The target is 7-cyano-7-deazaguanine synthase from Archaea.

Target sequence: MSGSVVLLSSGLDSVVALKVALDEFDDILCLTFDYGQRAREREIERSKRIASHYDLAHRVIELSWLKSFGGALTDGSSLPEMSTVRLNDEPLTRESAKAVWVPARNLVFIAIAASFAENQSYDAIVTGFNREEALTFPDNSPEFIKSFNELLEHATLNHPYLYAPLGDLEKFEIVQRGVEIGAPLELSWSCYNEGPLPCGVCESCVRRKRAFDLAGFRDPTKVL

Starting nanobody, numbered sequentially along the chain: QVQLVESGGGLVQAGGSLRLSCVVSGSTERIITQGWYRQAPGKQRELVAAITRDDTPNYVDSVKGRFTISKDNAKKTVYLQMNSLKPEDTADYFCNLLFGSRGAQRVWGQGTQVTVSS

Computed backbone of the complex, before any changes:
């Protein structure tokens, strides 16, 4: 019986990655991290709804100590605003990435997930890493995945592997994949901000809008 | 080794119908979806319809209500029934399998041309 730990952040990519895992593994444990991020309540609420939709086990892991390390996602500072045109400006995109960086975040998340995967005797740790984020964030890169998998050969007895099924996909291809495999895109939440609706102006919202536009699908979620 | 052979394309008047078939040879284990993509000249290949392992069909918005995907597991064949065809449906149609095993892998057919005259 195969199993995986899925990192579920309720975003578009993690929801599609969850559906990929549902198609590939018999048992799923979903993990959602509460690290004091600005959208934490929405992320947790949507992740619970998504896990309940599939009748899956779900754990929320509190890492409030990460809040003190800063970054616009956790410290209350202004989030950068973006337009679709500005997404192709590499200096502006790098500035936006620095503003949302949380020190060693994915390293911490995946190490925790590896402990759960080993305890459950599960085969894999599933992430929603995508090709675009791999170019921006070093802890999403193919090199990070390769190095982490080498580490897992030494750090665990049963060798779960880090699996990024969307790693070669741009975000519009993830939308297409989600539609193709029947992922519940309407349940996802991508906005960095917490509110009744996505803000429509943060980098995550702008990248999501671009992805649905390029893929030719209407986004089932509304924005402010 | 899995191979896909499409058939059923051709020229049809607007409002007409065509049925595409895709015969799958080789092992069908680990298939996540079986489906159809299309590519018009100068455009990117786009999803048209897919059917999951549990027989759930999924469609792009532009073909919902007009196209029906189905499969016959005994014949290892995937069908696309295309009704109420429009000139904008003109494209090469490609059968596709999506496999799940440590990363999604795709197998593509050679394609079959559909031309819808106005």
């Amino acid at each position: 019986m195969s199993g995986s730990v899925v990192l579920l952040s309720s975003g578009l990519d993690s929801v599609v990655a969850l559906k990929v895992a549902l198609d590939e593994f018999d048992d799923i444990l979903c993990l959602t991290f509460d690290y004091g991020q600005r959208a934490r309540e929405r992320e947790i609420e949507r992740s619970k709804r998504i896990a309940s939709h599939y009748d899956l086990a779900h754990r929320v892991i509190e890492l409030s100590w990460l809040k003190s390390f800063g970054g616009a996602l956790t410290d209350g500072s202004s989030l950068p605003e973006m337009s679709t045109v500005r997404l192709n400006d590499e200096p502006l995109t790098r500035e936006s990435a620095k503003a949302v960086w949380v020190p060693a975040r994915n390293l911490v998340f995946i190490a925790i997930a590896a402990s759960f995967a080993e305890n459950q005797s599960y085969d894999a740790i599933v992430t929603g890493f995508n090709r675009e984020e791999a170019l921006t964030f070093p802890d999403n890169s193919p090199e990070f995945i390769k190095s982490f998998n080498e580490l897992l050969e030494h750090a665990t007895l049963n060798h779960p592997y880090l699996y990024a099924p969307l790693g070669d996909l741009e975000k519009f291809e993830i939308v297409q994949r989600g539609v193709e495999i029947g992922a519940p895109l309407e349940l996802s939440w991508s906005c960095y901000n917490e509110g009744p609706l996505p803000c429509g102006v943060c980098e995550s919202c702008v990248r999501r809008k671009r992805a649905f536009d390029l893929a030719g699908f209407r986004d089932p979620t509304k924005v402010l | 080794q899995v191979q896909l052979v499409e058939s059923g394309g051709g020229l049809v008047q607007a409002g007409g119908s065509l049925r595409l078939s895709c015969v799958v040879s080789g092992s069908t284990e680990r298939i996540i979806t079986q489906g159809w993509y299309r590519q018009a000249p100068g455009k990117q290949r786009e999803l048209v319809a897919a059917i999951t392992r549990d027989d759930t069909p999924n469609y792009v918005d532009s073909v919902k209500g007009r196209f029906t995907i189905s499969k016959d597991n005994a014949k290892k064949t995937v069908y696309l029934q295309m009704n109420s065809l429009k000139p904008e449906d003109t494209a090469d149609y490609f059968c596709n399998l999506l496999f799940g095993s440590r990363g999604a892998q795709r197998v593509w057919g050679q394609g079959t041309q559909v031309t819808v005259s106005s």

All structures and outcomes here were computed, and none was measured.

## Variant 1: A50Y

Per the predictions, A50Y appeared to compromise binding severely. Ala50, in the binder's CDR2, had rested against target Glu180, and with tyrosine there the complex had no reliable pose. The ring probably needed more room than this spot offered. The starting design remained the incumbent.

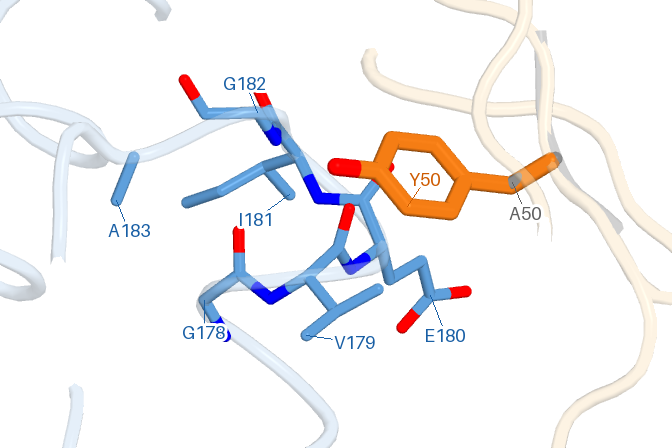
A50Y overlaid on the earlier pose near target Val179, Glu180 and Ile181, with the old side chain gray, the new one orange and target residues blue. Here and below, any dashes link polar atoms that lie close in one sampled model; the discussion ignores those that don't recur across predictions.

## Variant 2: T33I, N58H, G100I

Following T33I, N58H and G100I, predicted binding was greatly impaired. In the incumbent, Thr33 of CDR1 hydrogen-bonded to target Glu180, Asn58 of CDR2 lay against target Val179, and Gly100 of CDR3 grazed target Glu24. The variant could not be placed with confidence. Isoleucine lacks threonine's hydroxyl, but any of the changes could have been responsible.

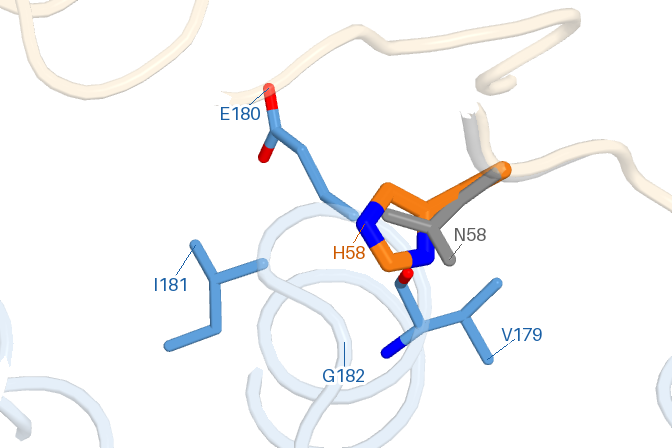
N58H overlaid on the earlier pose, beside target Val179 and Glu180.

## Variant 3: A50S, T52A, N58Y

Under A50S, T52A and N58Y, computed affinity moved sharply downward. These CDR2 positions had touched target Glu180, Ile181 and Val179 respectively, and no convincing pose survived. Reshaping so much of the surface facing one helix may have spoiled the fit.

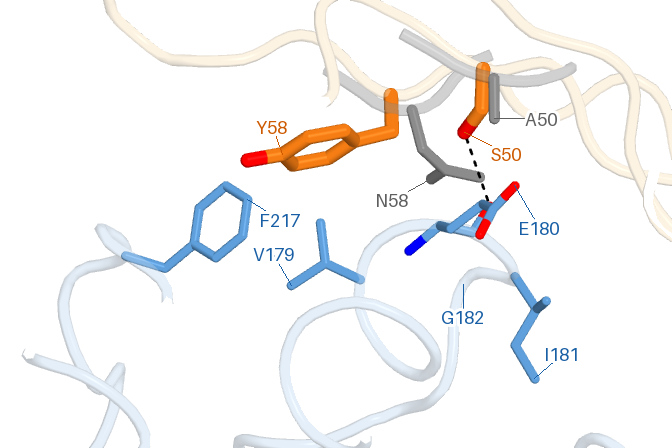
N58Y and A50S with target Val179, Glu180 and Phe217.

## Variant 4: D54E

With D54E, the binder was expected to bind more tightly, and this variant became the incumbent. Asp54 in CDR2 had no steady partner, while the longer Glu54 came near target Asp23. Neighbouring negative charges should repel, so the contacts did not explain the gain.

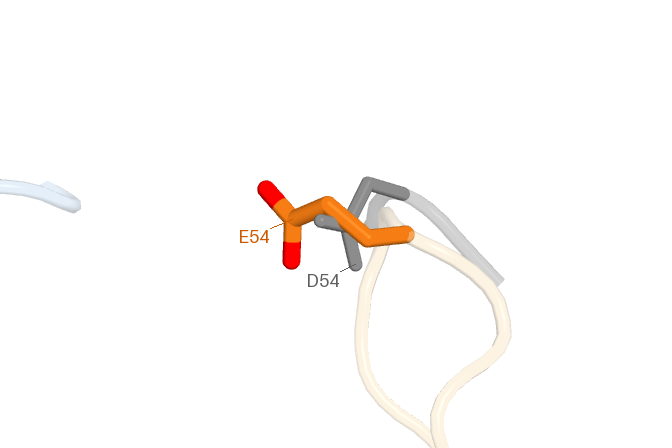
D54E, with no target residue near enough to be drawn.

## Variant 5: R53F, L98R, R106G

In the calculations, R53F, L98R and R106G appeared to weaken binding drastically. Binder Arg53 had brushed target Asp23; in CDR3, Leu98 had leaned on target Arg177 and Arg106 had formed a salt bridge with target Glu180. No dependable pose emerged. Removing that bridge and putting a positive charge beside target Arg177 were both plausible costs, though neither was tested alone.

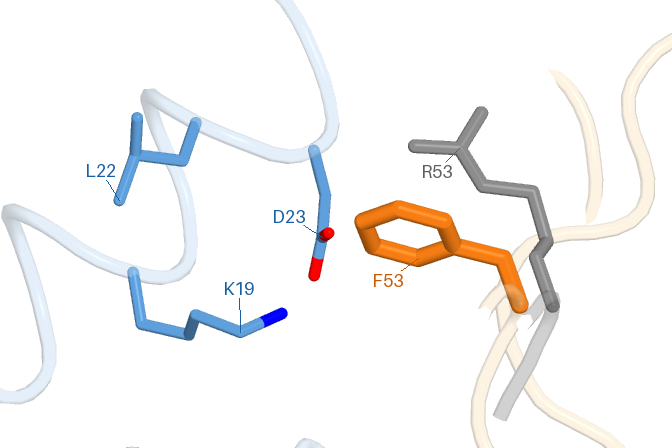
R53F overlaid on the earlier pose near target Lys19, Leu22 and Asp23.

## Variant 6: I32M

Following I32M, the modelled complex showed impaired binding. Methionine kept this CDR1 position's contact with target Asp23 and also reached target Val20. Gains elsewhere included a salt bridge from binder Glu54 to target Lys19. These additions left the decline unexplained, and the incumbent kept Ile32.

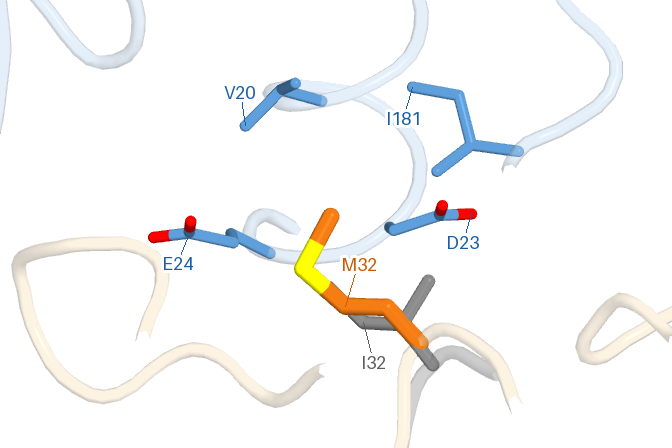
I32M among target Val20, Asp23, Glu24 and Ile181.

## Variant 7: I31V, T33S, G100S

Under I31V, T33S and G100S, predicted affinity moved upward, and all three joined D54E in the incumbent. Binder position 31 had no steady contact before or after. Ser33 gave up threonine's contact with target Ile181 but stayed against target Glu180 and hydrogen-bonded to its backbone. Where glycine had only skimmed target Glu24, Ser100 bonded to the backbone of target Asp23.

Elsewhere, binder Leu47 met target Phe217, Glu54 paired with target Lys19, and Asp61 made a backbone hydrogen bond with target Gly216. Small hydroxyl side chains may have let the binder settle better, although no single change could be credited.

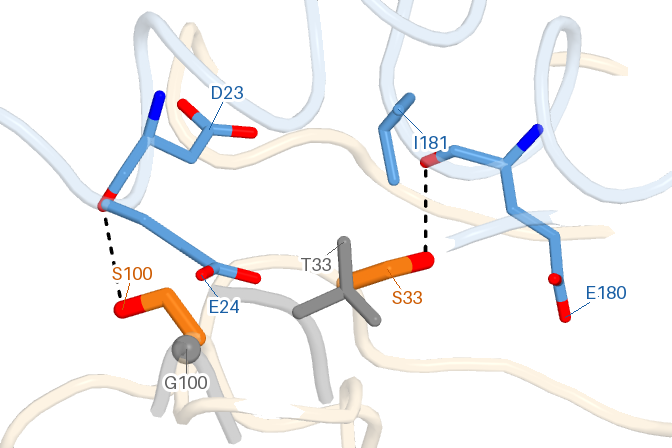
T33S and G100S with target Asp23, Glu24, Glu180 and Ile181.

## Variant 8: T52S

With T52S, the binder was expected to bind about as tightly. Serine touched target Ile181 as threonine had, suggesting that the methyl group was dispensable. In CDR3, the Ser101 backbone gained a hydrogen bond to target Tyr163, while Ser100 lost its packing against target Asp23. The incumbent stood.

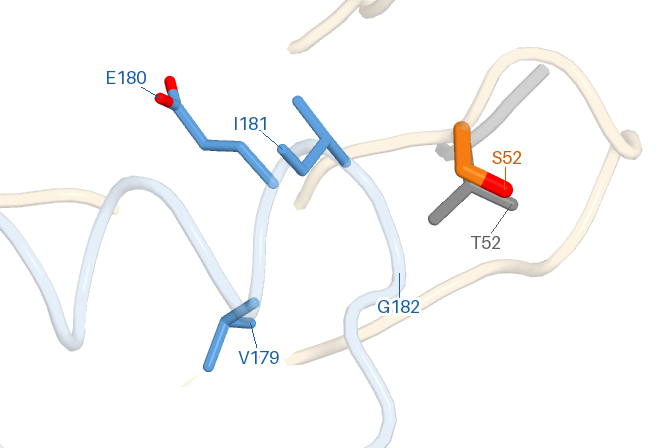
T52S beside target Glu180, Ile181 and Gly182.

## Variant 9: R53K, N58L, S100H

Per the predictions, R53K, N58L and S100H appeared to compromise binding badly. Lys53 and His100 preserved their predecessors' interactions with target Asp23. Leu58 lay against target Val179 and Phe217 but could not replace asparagine's hydrogen bond to the Val179 backbone. Binder Ser33 also lost its hold on target Glu180. These polar losses may have outweighed the added hydrophobic contact.

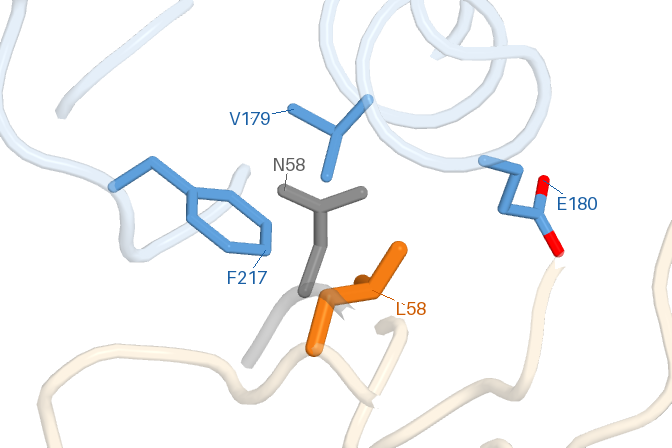
N58L with target Val179, Glu180 and Phe217.

## Variant 10: I32M, T52S, A104V

Following I32M, T52S and A104V, the modelled complex showed improved binding, and all three were carried into the incumbent. Met32 added target Val20 to isoleucine's contacts with Asp23 and Ile181. Ser52 stayed on target Ile181, and Val104 in CDR3, like alanine, made only glancing contacts. Binder Arg30 gained a salt bridge to target Asp26 as Arg53 lost its own to target Asp23.

Alone, I32M had hurt an earlier design and T52S had been neutral. The benefit could therefore have come from A104V or from how the changes suited one another and their new surroundings.

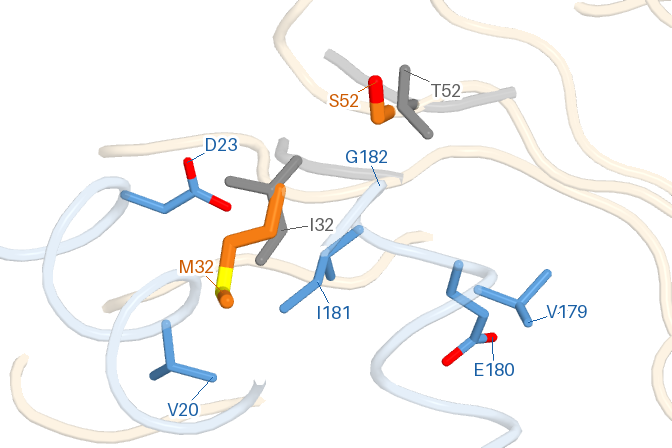
I32M and T52S with target Val20, Asp23 and Ile181.

## Variant 11: R30K

Under R30K, computed affinity hardly moved. Arg30 in CDR1 had rested on target Glu24 and paired with target Asp26, whereas lysine hydrogen-bonded to the Glu24 backbone. One polar interaction perhaps compensated for another. The incumbent kept arginine.

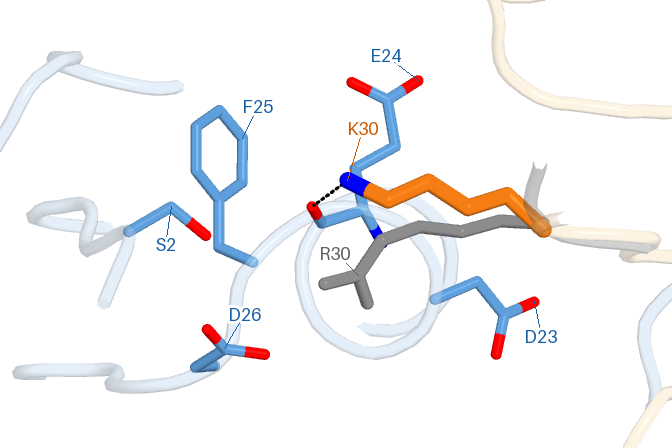
R30K near target Glu24, Phe25 and Asp26.

## Variant 12: S33R

With S33R, the binder was expected to bind far less tightly. Ser33 had sat against target Glu180, bonded to its backbone, and the arginine variant found no trustworthy pose. An opposite charge might look attractive here, but the long side chain probably could not fit.

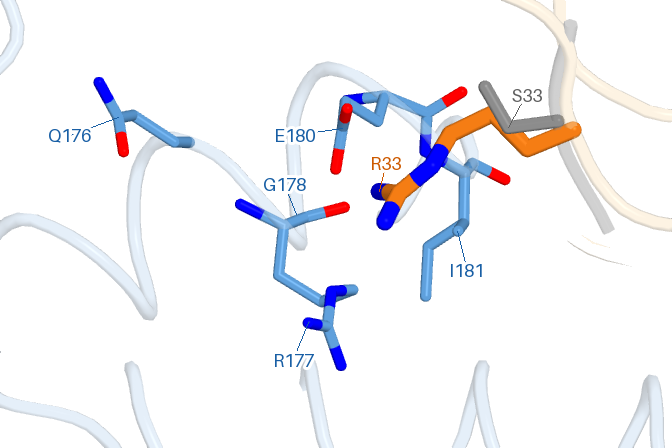
S33R overlaid on the earlier pose near target Arg177, Glu180 and Ile181.

## Variant 13: S33Y, Y59D, S100R

In the calculations, S33Y, Y59D and S100R appeared to undermine binding severely. Tyr33 still touched target Glu180 but lacked serine's bond to its backbone. Asp59 in CDR2 lost tyrosine's light contact with target Phe217. Arg100 bonded to the backbone of target Glu24 instead of its side chain, and binder Arg30 let go of target Glu24 and Asp26. Bulk at position 33 was again a reasonable suspect, despite new salt bridges elsewhere.

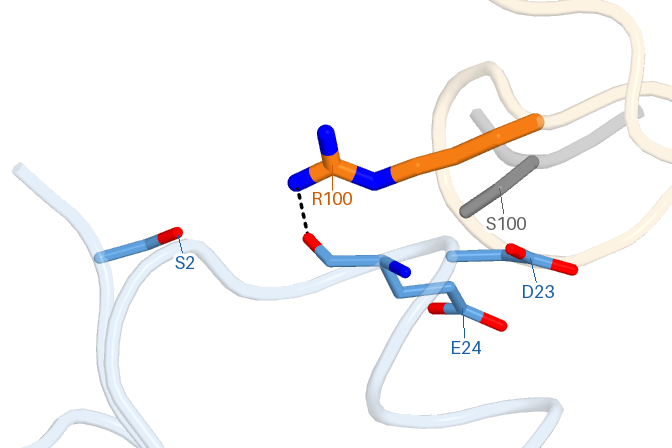
S100R with target Ser2, Asp23 and Glu24.

## Variant 14: S100N, R102K, V104K

Following S100N, R102K and V104K, all in CDR3, predicted binding was impaired. Asn100 stayed against target Glu24 without serine's hydrogen bond. Position 102 had no steady partner either way, and Lys104 lost valine's faint contacts. The binder's Arg30 bridge to target Asp26 and Met32 contact with target Val20 also disappeared, so several small losses may have added up.

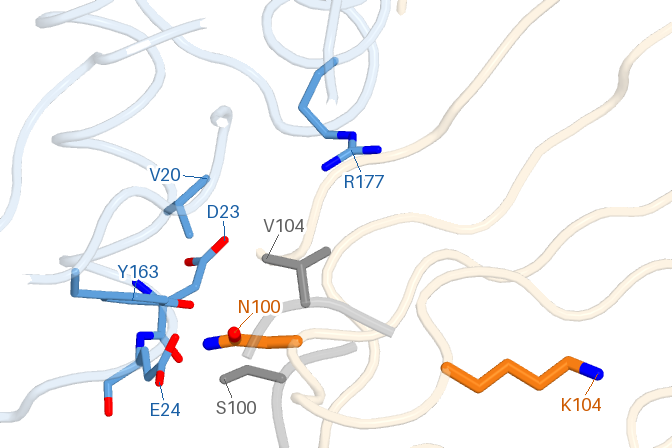
S100N and V104K with target Val20, Glu24, Tyr163 and Arg177.

## Variant 15: M32Y, S52W, R53K

Under M32Y, S52W and R53K, modelled affinity fell steeply. The binder adopted a different pose, in which these positions left target Val20, Asp23 and Ile181. Tyr32 met target Phe172 and Glu173, Trp52 lay along the target from Leu169 to Glu180, and Lys53 paired with target Glu173. The aromatic rings were probably too large for the original arrangement.

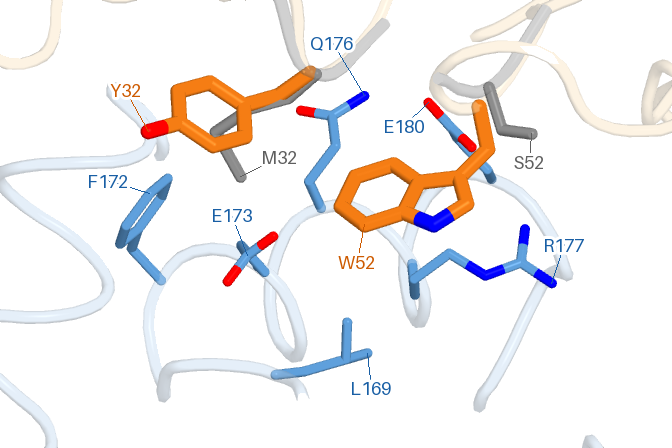
S52W and M32Y near target Phe172, Glu173 and Arg177, with the old binder overlaid on the new pose.

## Variant 16: R53K

With R53K alone, the binder was expected to bind about as tightly. Arg53 had lain against target Asp23, whereas lysine only brushed it and target Leu22. Keeping the positive charge may have sufficed, which suggested that the accompanying changes caused the losses in variants 9 and 15. The incumbent was retained.

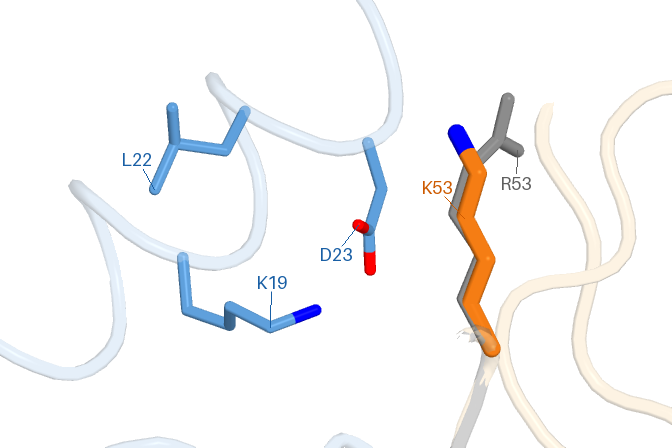
R53K beside target Lys19, Leu22 and Asp23.

## Variant 17: N58T

Per the predictions, N58T appeared to be neutral, leaving the incumbent in place. Threonine reproduced asparagine's packing against target Val179 and the hydrogen bond to its backbone, although binder framework residues Leu47 and Val60 lost some contacts. A compact hydrogen-bond donor seemed to be what suited this position.

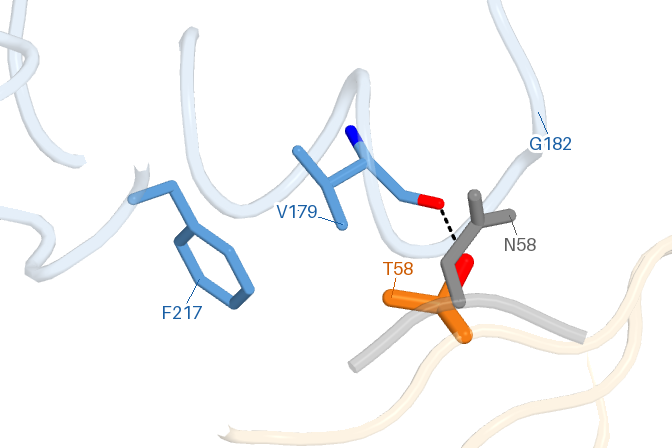
N58T with target Val179, Gly182 and Phe217.

## The best design and what the target favors

Variant 10 was the best overall and was predicted to bind far better than the start. It carried I31V, I32M, T33S, T52S, D54E, G100S and A104V, and its interface was modelled with confidence.

Final sequence: QVQLVESGGGLVQAGGSLRLSCVVSGSTERVMSQGWYRQAPGKQRELVAAISREDTPNYVDSVKGRFTISKDNAKKTVYLQMNSLKPEDTADYFCNLLFSSRGVQRVWGQGTQVTVSS

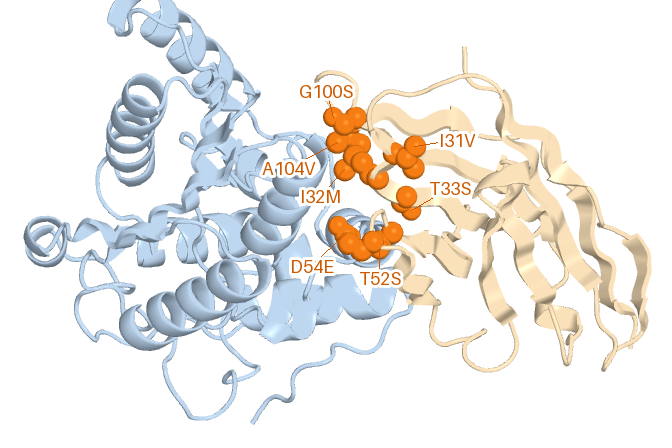
The whole final complex, with the target pale blue, the binder pale orange and side chains that differ from the start as orange spheres.

The predictions favor a binder that surrounds target Glu180, with hydrogen bonds from Ser33 and Tyr37, a salt bridge from Arg106 and close packing from Leu47 and Ala50. Beside these, they favor serine or threonine at binder position 52 against target Ile181, and asparagine or threonine at 58 for the backbone of target Val179. Hydrophobic Leu98 covers target Arg177, while framework Val60 and Asp61 hold the target loop around Phe217.

On the target helix from Lys19 to Glu24, the preferred design offers Met32 for packing, Ser100 for a hydrogen bond and Glu54 for a salt bridge, though methionine was favored only in combination. Binder positions 30 and 53 accept arginine or lysine near the target's acidic residues.

Above all, the predictions argue against bulky side chains at binder positions 33 and 50. Less directly, since the evidence came from combined changes, they disfavor aromatics at 32, 52 and 58, residues larger than serine at 100, and giving up Leu98 and Arg106.